# A nanobody against a Desulfobulbus gamma-glutamylcyclotransferase family protein

A loop tryptophan was the landmark of this site on the target, a gamma-glutamylcyclotransferase family protein from Desulfobulbus. Nearby, a helix presented a leucine and a phenylalanine, and neighboring loops supplied polar and charged groups. The binder was a nanobody (VHH), numbered here sequentially along its chain. All structures were computed, and every change in binding reflects a model's assessment of those predicted interfaces, not a measurement.

Target sequence: MNQFLFVYGTLKQGFPNHSLMKGAYCIGAGHTARKFAMYKHVVPYVIKGQAVTHIHGEVYSIHPSMLETLDLFEGNPVWNCRELVDVVLDADASQVSAWMYFSDTAVGDLVESGVYTRD

Starting nanobody: QVQLVESGGGLVQPGGSLRLSCAASGIILSLYAVGWYRQAPGKQRELVARSISADITRYADSVKGRFTISRDNDKSTVYLQMNSLKPEDTAVYYCNIIGLSDDASGGEISWGQGTQVTVSS

This is the structural model for those sequences.
Amino acid sequence: MNQFLFVYGTLKQGFPNHSLMKGAYCIGAGHTARKFAMYKHVVPYVIKGQAVTHIHGEVYSIHPSMLETLDLFEGNPVWNCRELVDVVLDADASQVSAWMYFSDTAVGDLVESGVYTRD
Amino acid sequence: QVQLVESGGGLVQPGGSLRLSCAASGIILSLYAVGWYRQAPGKQRELVARSISADITRYADSVKGRFTISRDNDKSTVYLQMNSLKPEDTAVYYCNIIGLSDDASGGEISWGQGTQVTVSS
Repeated sequence: MNQFLFVYGTLKQGFPNHSLMKGAYCIGAGHTARKFAMYKHVVPYVIKGQAVTHIHGEVYSIHPSMLETLDLFEGNPVWNCRELVDVVLDADASQVSAWMYFSDTAVGDLVESGVYTRD
Repeated sequence: QVQLVESGGGLVQPGGSLRLSCAASGIILSLYAVGWYRQAPGKQRELVARSISADITRYADSVKGRFTISRDNDKSTVYLQMNSLKPEDTAVYYCNIIGLSDDASGGEISWGQGTQVTVSS
């Protein structure tokens, strides 16, 4: 059974690591239903314990086997940890439960918009 | 296509040390996060250390204080110093890199053959 993954960083379309999403189906753009804090130092770090803004990104339908590969890429649980969150799809405001990767440590500058952009 | 070649493994006694090397020829290593992974027989591959820079480095709890990841960007080489080795550290060790910017051209995770570390008396 496929699962959903919410990506907000370098896995997004047009970003350096997007090729790792090969084989996944993009459901569309969305944002987290709850507020978090995004920091940036080269790459984004999203922290659960600070309610600053909704995080914007893309939702993908993924085969469960992709979680093993993505966990290695994201460094779960050493670098990042993943949890299920509610994501609101931009196109129709429907909600899905999607995996999202979080950091325990804020690194760099706050991204007040919740939108990770290229340098 | 980036090619990664691990070396430096071997057979050591408990309490011994090894230094693993990963040759990442043909790339500008400073554009990447670098990491070491290991896979013991019958287990899933796991991250043991990752570094973006000297200040932004994380270790698995099982190796903290014993293992040190480092890099030499001029030689395009990643290292793992392993001290106070235990039988539980027995595994094939792999390095990998992850692009940090558009200049790095991220991509598929590509694994080398790895290097065997065996800790036994």

At the start, the binder's CDR2 gathered around target W79, its framework lay against target L72, G75 and V78, and its CDR3 reached target N17, V42, F73 and R118. Each design made one swap in the parent sequence, meaning the best design up to that point, and was compared with it.

## D to S at position 102

Swapping D to S at position 102 was predicted to impair binding. In CDR3, the binder's D102 had formed a salt bridge with target R118, and with serine no reliable binding pose emerged. A short, neutral side chain probably could not engage the arginine. The parent sequence kept its aspartate.

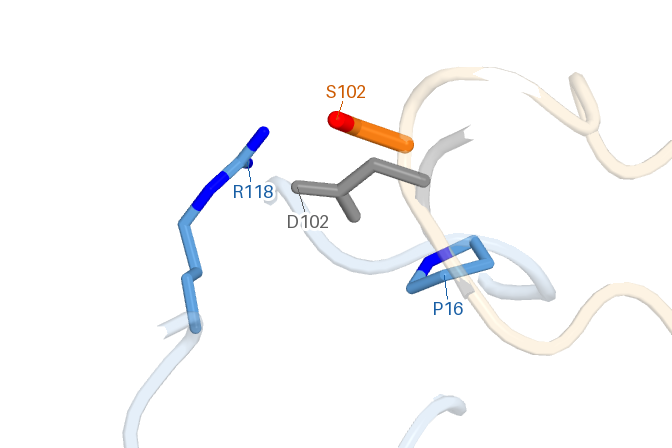
D to S at position 102 near target P16 and R118, with the old side chain in gray, the new one in orange and target residues in blue. Dashes in these pictures mark polar contacts in a single prediction; the description keeps to bonds found in a majority of the models.

## G to S at position 107

The design with G to S at position 107 was predicted to bind far worse and was dropped. This CDR3 glycine had only grazed target P16, N17, S19 and L20. The serine version could not be placed with confidence, so any explanation is tentative: the loop may have needed glycine's small size or its unusual range of backbone angles.

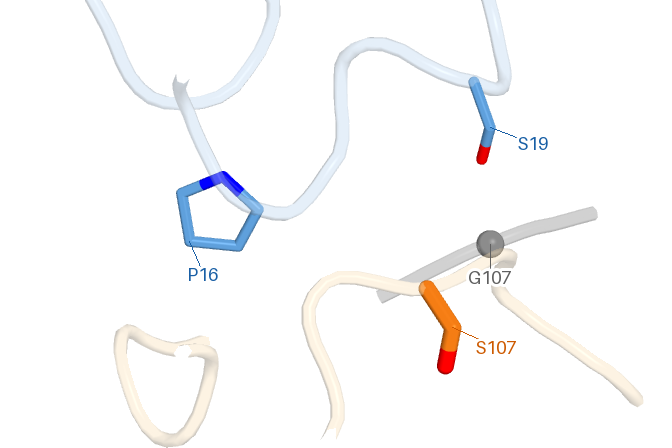
G to S at position 107, with target P16 and S19.

## I to P at position 52

For I to P at position 52, the predicted effect was strongly negative. The binder's I52, in CDR2, had rested against target W79, whereas the proline design had no dependable pose. Proline restricts the backbone and lacks an amide hydrogen, so it may have distorted CDR2 as well as removing a good partner for the indole ring. Isoleucine stayed.

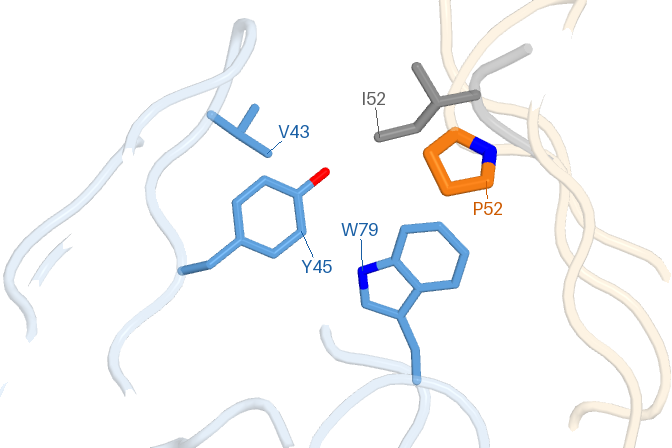
I to P at position 52, overlaid on the earlier design's pose, with target V43, Y45 and W79.

## G to P at position 107

With G to P at position 107, the design underperformed in silico. The glycine's light touch on the target around S19 again gave way to an uncertain pose. Serine and proline differ greatly, so their shared direction suggested that glycine itself suited this part of CDR3, and it was retained.

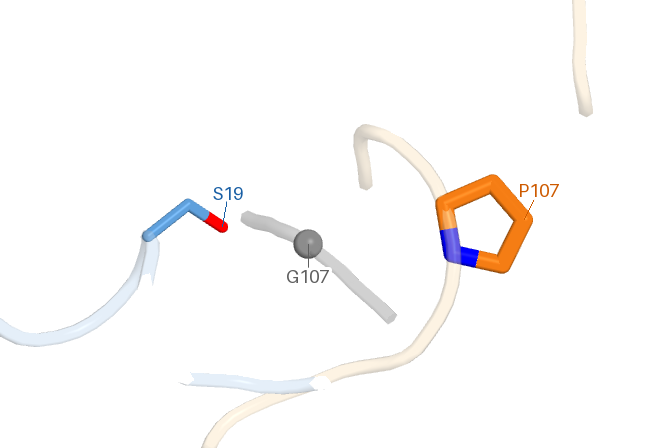
G to P at position 107, overlaid on the earlier design's pose, with target S19.

## I to M at position 109

Changing I to M at position 109 was predicted to boost binding. Isoleucine at this CDR3 position had packed against target F73, while methionine reached both F73 and L72. Its longer, unbranched side chain probably followed the hydrophobic face of the helix more closely. This design became the parent sequence.

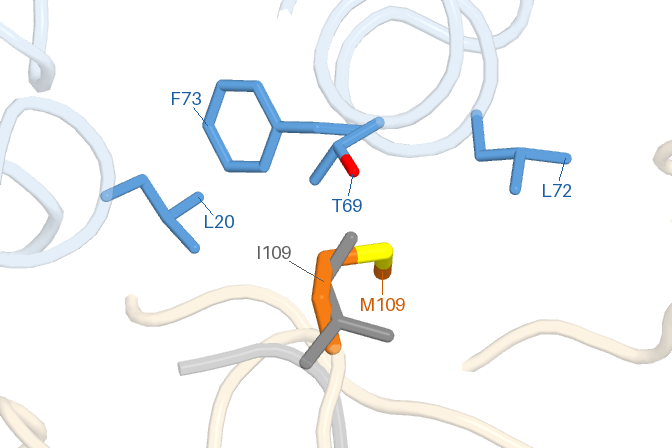
I to M at position 109, with target L20, T69, L72 and F73.

## I to V at position 98

The swap of I to V at position 98 was predicted to diminish binding and was not kept. Both residues at this CDR3 position contacted target F73, but valine, one carbon smaller, may have fitted the ring less snugly. Farther away, binder R58 lost the hydrogen bonds it made in the parent sequence to target S103 and the W79 backbone, hinting at a shift across the interface.

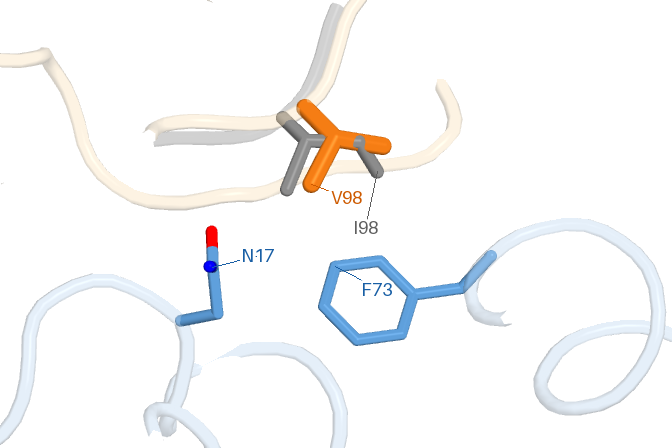
I to V at position 98, with target N17 and F73.

## R to W at position 50

A design carrying R to W at position 50 underperformed by a wide margin in silico. In CDR2, R50 had hydrogen-bonded to the backbone of target L72 and F73 while lying against W79. Tryptophan packed against target E74, G75 and W79 but made neither bond. Binder R45 also left target L72, and binder R58 gained contact with target V78 but lost its bonds to S103 and W79. Aromatic bulk appeared to be a poor substitute for arginine's polar tip, and R50 stayed.

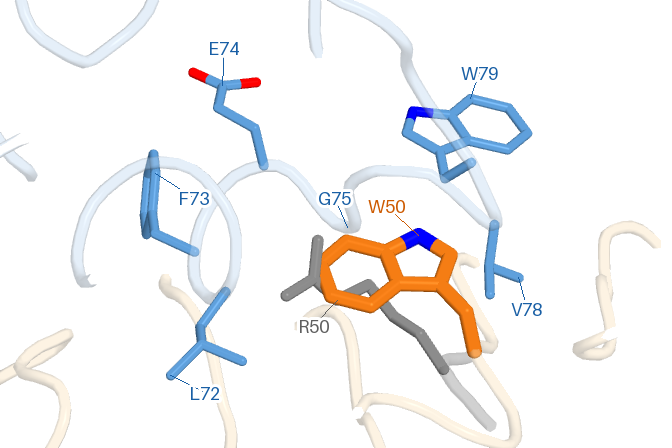
R to W at position 50, with target L72, F73, E74, G75, V78 and W79.

## G to P at position 99

The predicted effect of G to P at position 99 was positive. The CDR3 glycine's backbone had hydrogen-bonded to target N17, and proline preserved that bond while resting its ring against the same residue. Proline may also have held the loop in a shape suited to the target. The swap joined M109 in the parent sequence.

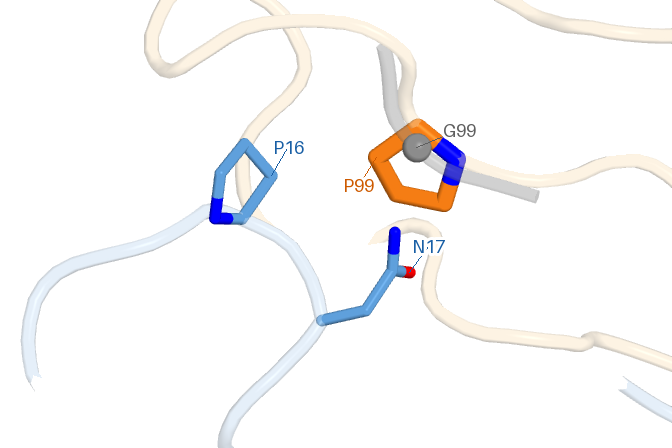
G to P at position 99, with target P16 and N17.

## R to K at position 50

Replacing R with K at position 50 was predicted to impair binding severely. Lysine kept the positive charge and the contact with target W79, but the hydrogen bonds to the backbone of target L72 and F73 disappeared. Charge alone evidently did not suffice: arginine's broad guanidinium group can address several carbonyls in a geometry that lysine's single amine cannot copy. The swap was discarded.

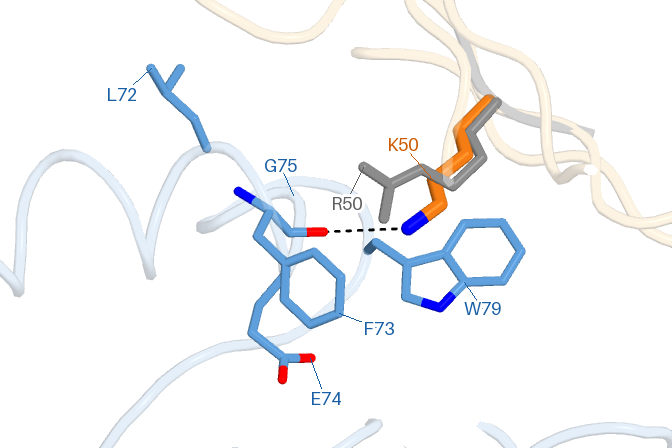
R to K at position 50, with target L72, F73, E74, G75 and W79.

## D to Y at position 102

With D to Y at position 102, predicted binding was about unchanged. The salt bridge to target R118 was replaced by tyrosine packing against that arginine. Aromatic rings can pair well with a guanidinium group, so one interaction may have offset the other, an option that serine had lacked. The parent sequence retained D102.

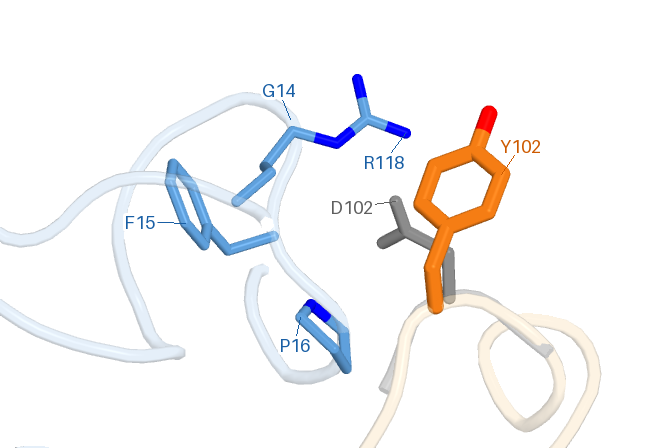
D to Y at position 102, with target G14, F15, P16 and R118.

## R to M at position 50

The design with R to M at position 50 was predicted to bind much worse and was set aside. Methionine still lay against target W79 but could not donate arginine's hydrogen bonds to the L72 and F73 backbone. Binder R58 also traded its bonds with target W79 and S103 for one with T105. As with tryptophan and lysine, touching W79 did not seem to make up for the missing backbone bonds.

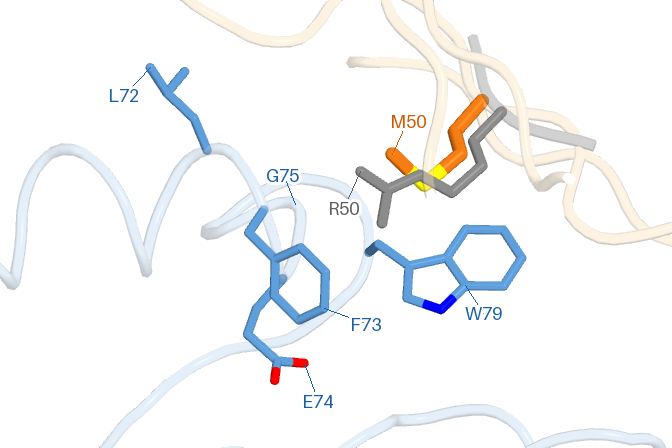
R to M at position 50, with target L72, F73, E74, G75 and W79.

## R to K at position 58

With R to K at position 58, the design outperformed the parent sequence in silico. The CDR2 arginine had packed against target W79 and hydrogen-bonded to its backbone and to S103. Lysine gave up the S103 bond, kept both W79 interactions, and added contact with target V78 and a salt bridge to target D104. Its slimmer chain seemed to fit along the hydrophobic residues while bringing its charge to the aspartate. K58 was carried forward.

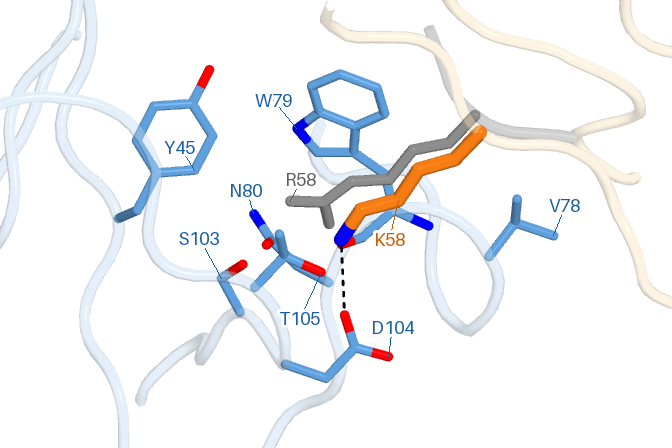
R to K at position 58, with target Y45, V78, W79, N80, S103, D104 and T105.

## P to H at position 99

Swapping P to H at position 99 was predicted to diminish binding sharply. The backbone hydrogen bond to target N17 survived, and binder K58 even gained one to target T105, so the contacts did not explain the drop. Histidine may have been too bulky for a spot that had accepted glycine and proline. P99 remained.

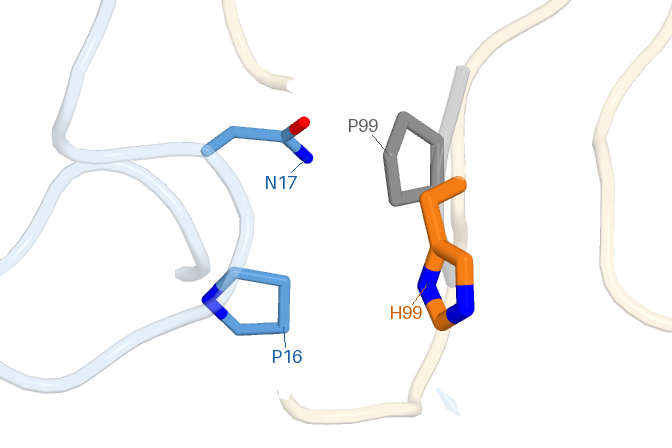
P to H at position 99, with target P16 and N17.

## Y to F at position 59

For Y to F at position 59, the predicted effect was neutral. Either ring at this CDR2 position only brushed target V78, which suggested that the tyrosine hydroxyl contributed little to the interface. The parent sequence kept Y59.

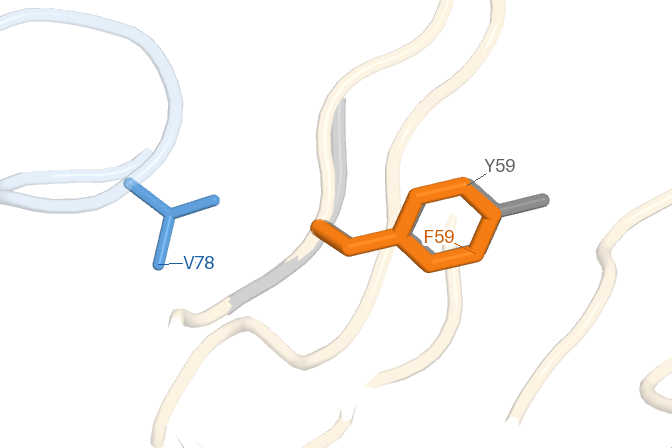
Y to F at position 59, with target V78.

## K to T at position 58

Changing K to T at position 58 was predicted to impair binding greatly. Threonine still touched target W79 but lost lysine's bond to that residue's backbone, its contact with V78 and its salt bridge to D104. Binder W111 also replaced M109 against target L72. A short, uncharged residue apparently could not span this patch as lysine and arginine had, and the swap was dropped.

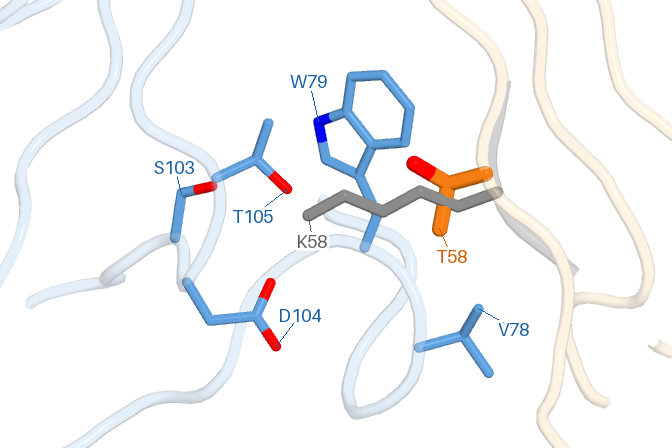
K to T at position 58, with target V78, W79, S103, D104 and T105.

## I to T at position 56

The design with I to T at position 56 was predicted to bind worse. In CDR2, isoleucine had packed against target H41, W79 and V107. Threonine kept the last two and exchanged H41 for target Y45. Its hydroxyl may have been poorly accommodated among these largely nonpolar side chains. I56 was retained.

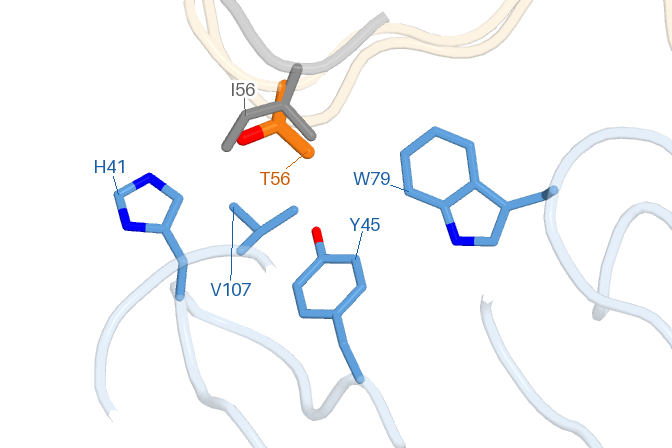
I to T at position 56, with target H41, Y45, W79 and V107.

## I to A at position 56

With I to A at position 56, the design performed about as well as the parent sequence in silico. Alanine only skimmed target H41, Y45, W79 and V107, but binder I52 gained contact with target V42, and binder S53 formed a hydrogen bond to target H41. These may have compensated for the lost packing, and the result suggested that threonine's difficulty was polarity more than size. The parent sequence was unchanged.

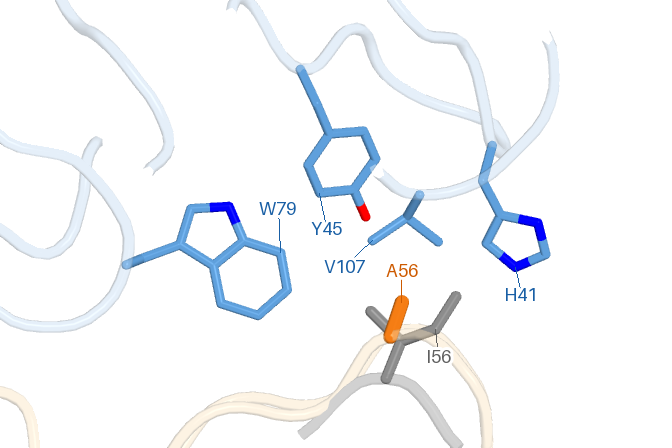
I to A at position 56, with target H41, Y45, W79 and V107.

## R to M at position 50, with K58 present

Tried in the parent sequence containing K58, R to M at position 50 had a strongly negative predicted effect. Methionine again kept the contact with target W79 and lost the backbone bonds to L72 and F73. Elsewhere, binder Y37 lost its bond to the target L72 backbone, binder I56 left target V107, and binder K58 exchanged its W79 backbone bond for one to target T105. R50 appeared to steady the wider interface, and it stayed.

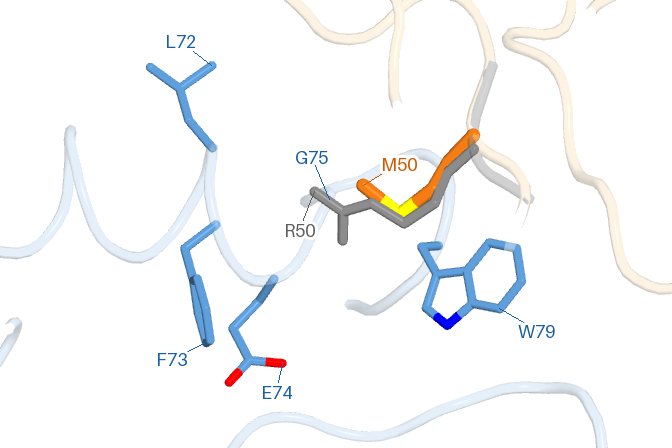
R to M at position 50, with target L72, F73, E74, G75 and W79.

## The final design

The best design combined I to M at position 109, G to P at position 99 and R to K at position 58. It was predicted to bind far better than the starting nanobody, with a confidently modelled interface. In that model, binder M109 also reached target L20, and binder E108 packed against L20 and hydrogen-bonded to target S19.

Final sequence: QVQLVESGGGLVQPGGSLRLSCAASGIILSLYAVGWYRQAPGKQRELVARSISADITKYADSVKGRFTISRDNDKSTVYLQMNSLKPEDTAVYYCNIIPLSDDASGGEMSWGQGTQVTVSS

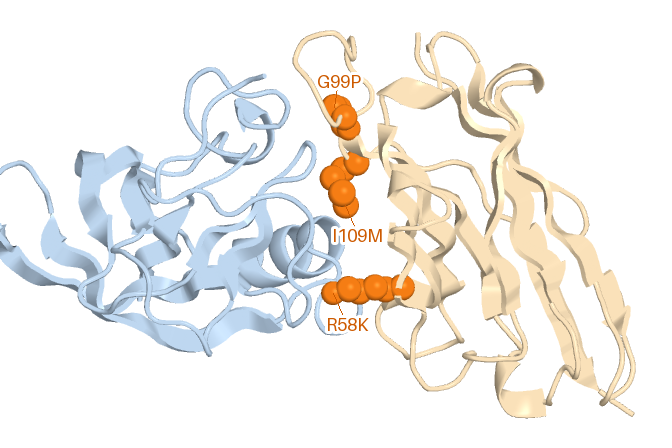
The final complex, with the target in pale blue, the binder in pale orange and the side chains that differ from the start as orange spheres.

## What the predictions favored

The predictions favored arginine at binder position 50, bonding to the backbone of target L72 and F73; every replacement tried was predicted to bind far worse. At position 58 they favored a long, positive side chain, best of all lysine, spanning target V78, W79 and D104. Hydrophobic contact came from binder I52 on target W79, and from binder I98 and M109 on the helix bearing F73. Binder Y37, R45, L47 and L100 also lined the interface but were not varied.

In CDR3, the predictions favored proline at 99, glycine at 107, and aspartate or tyrosine at 102 to engage target R118. In CDR2, position 56 accepted isoleucine or alanine, and 59 accepted tyrosine or phenylalanine. The predictions argued against proline at 52, threonine at 56 or 58, valine at 98, histidine at 99, serine at 102, and serine or proline at 107.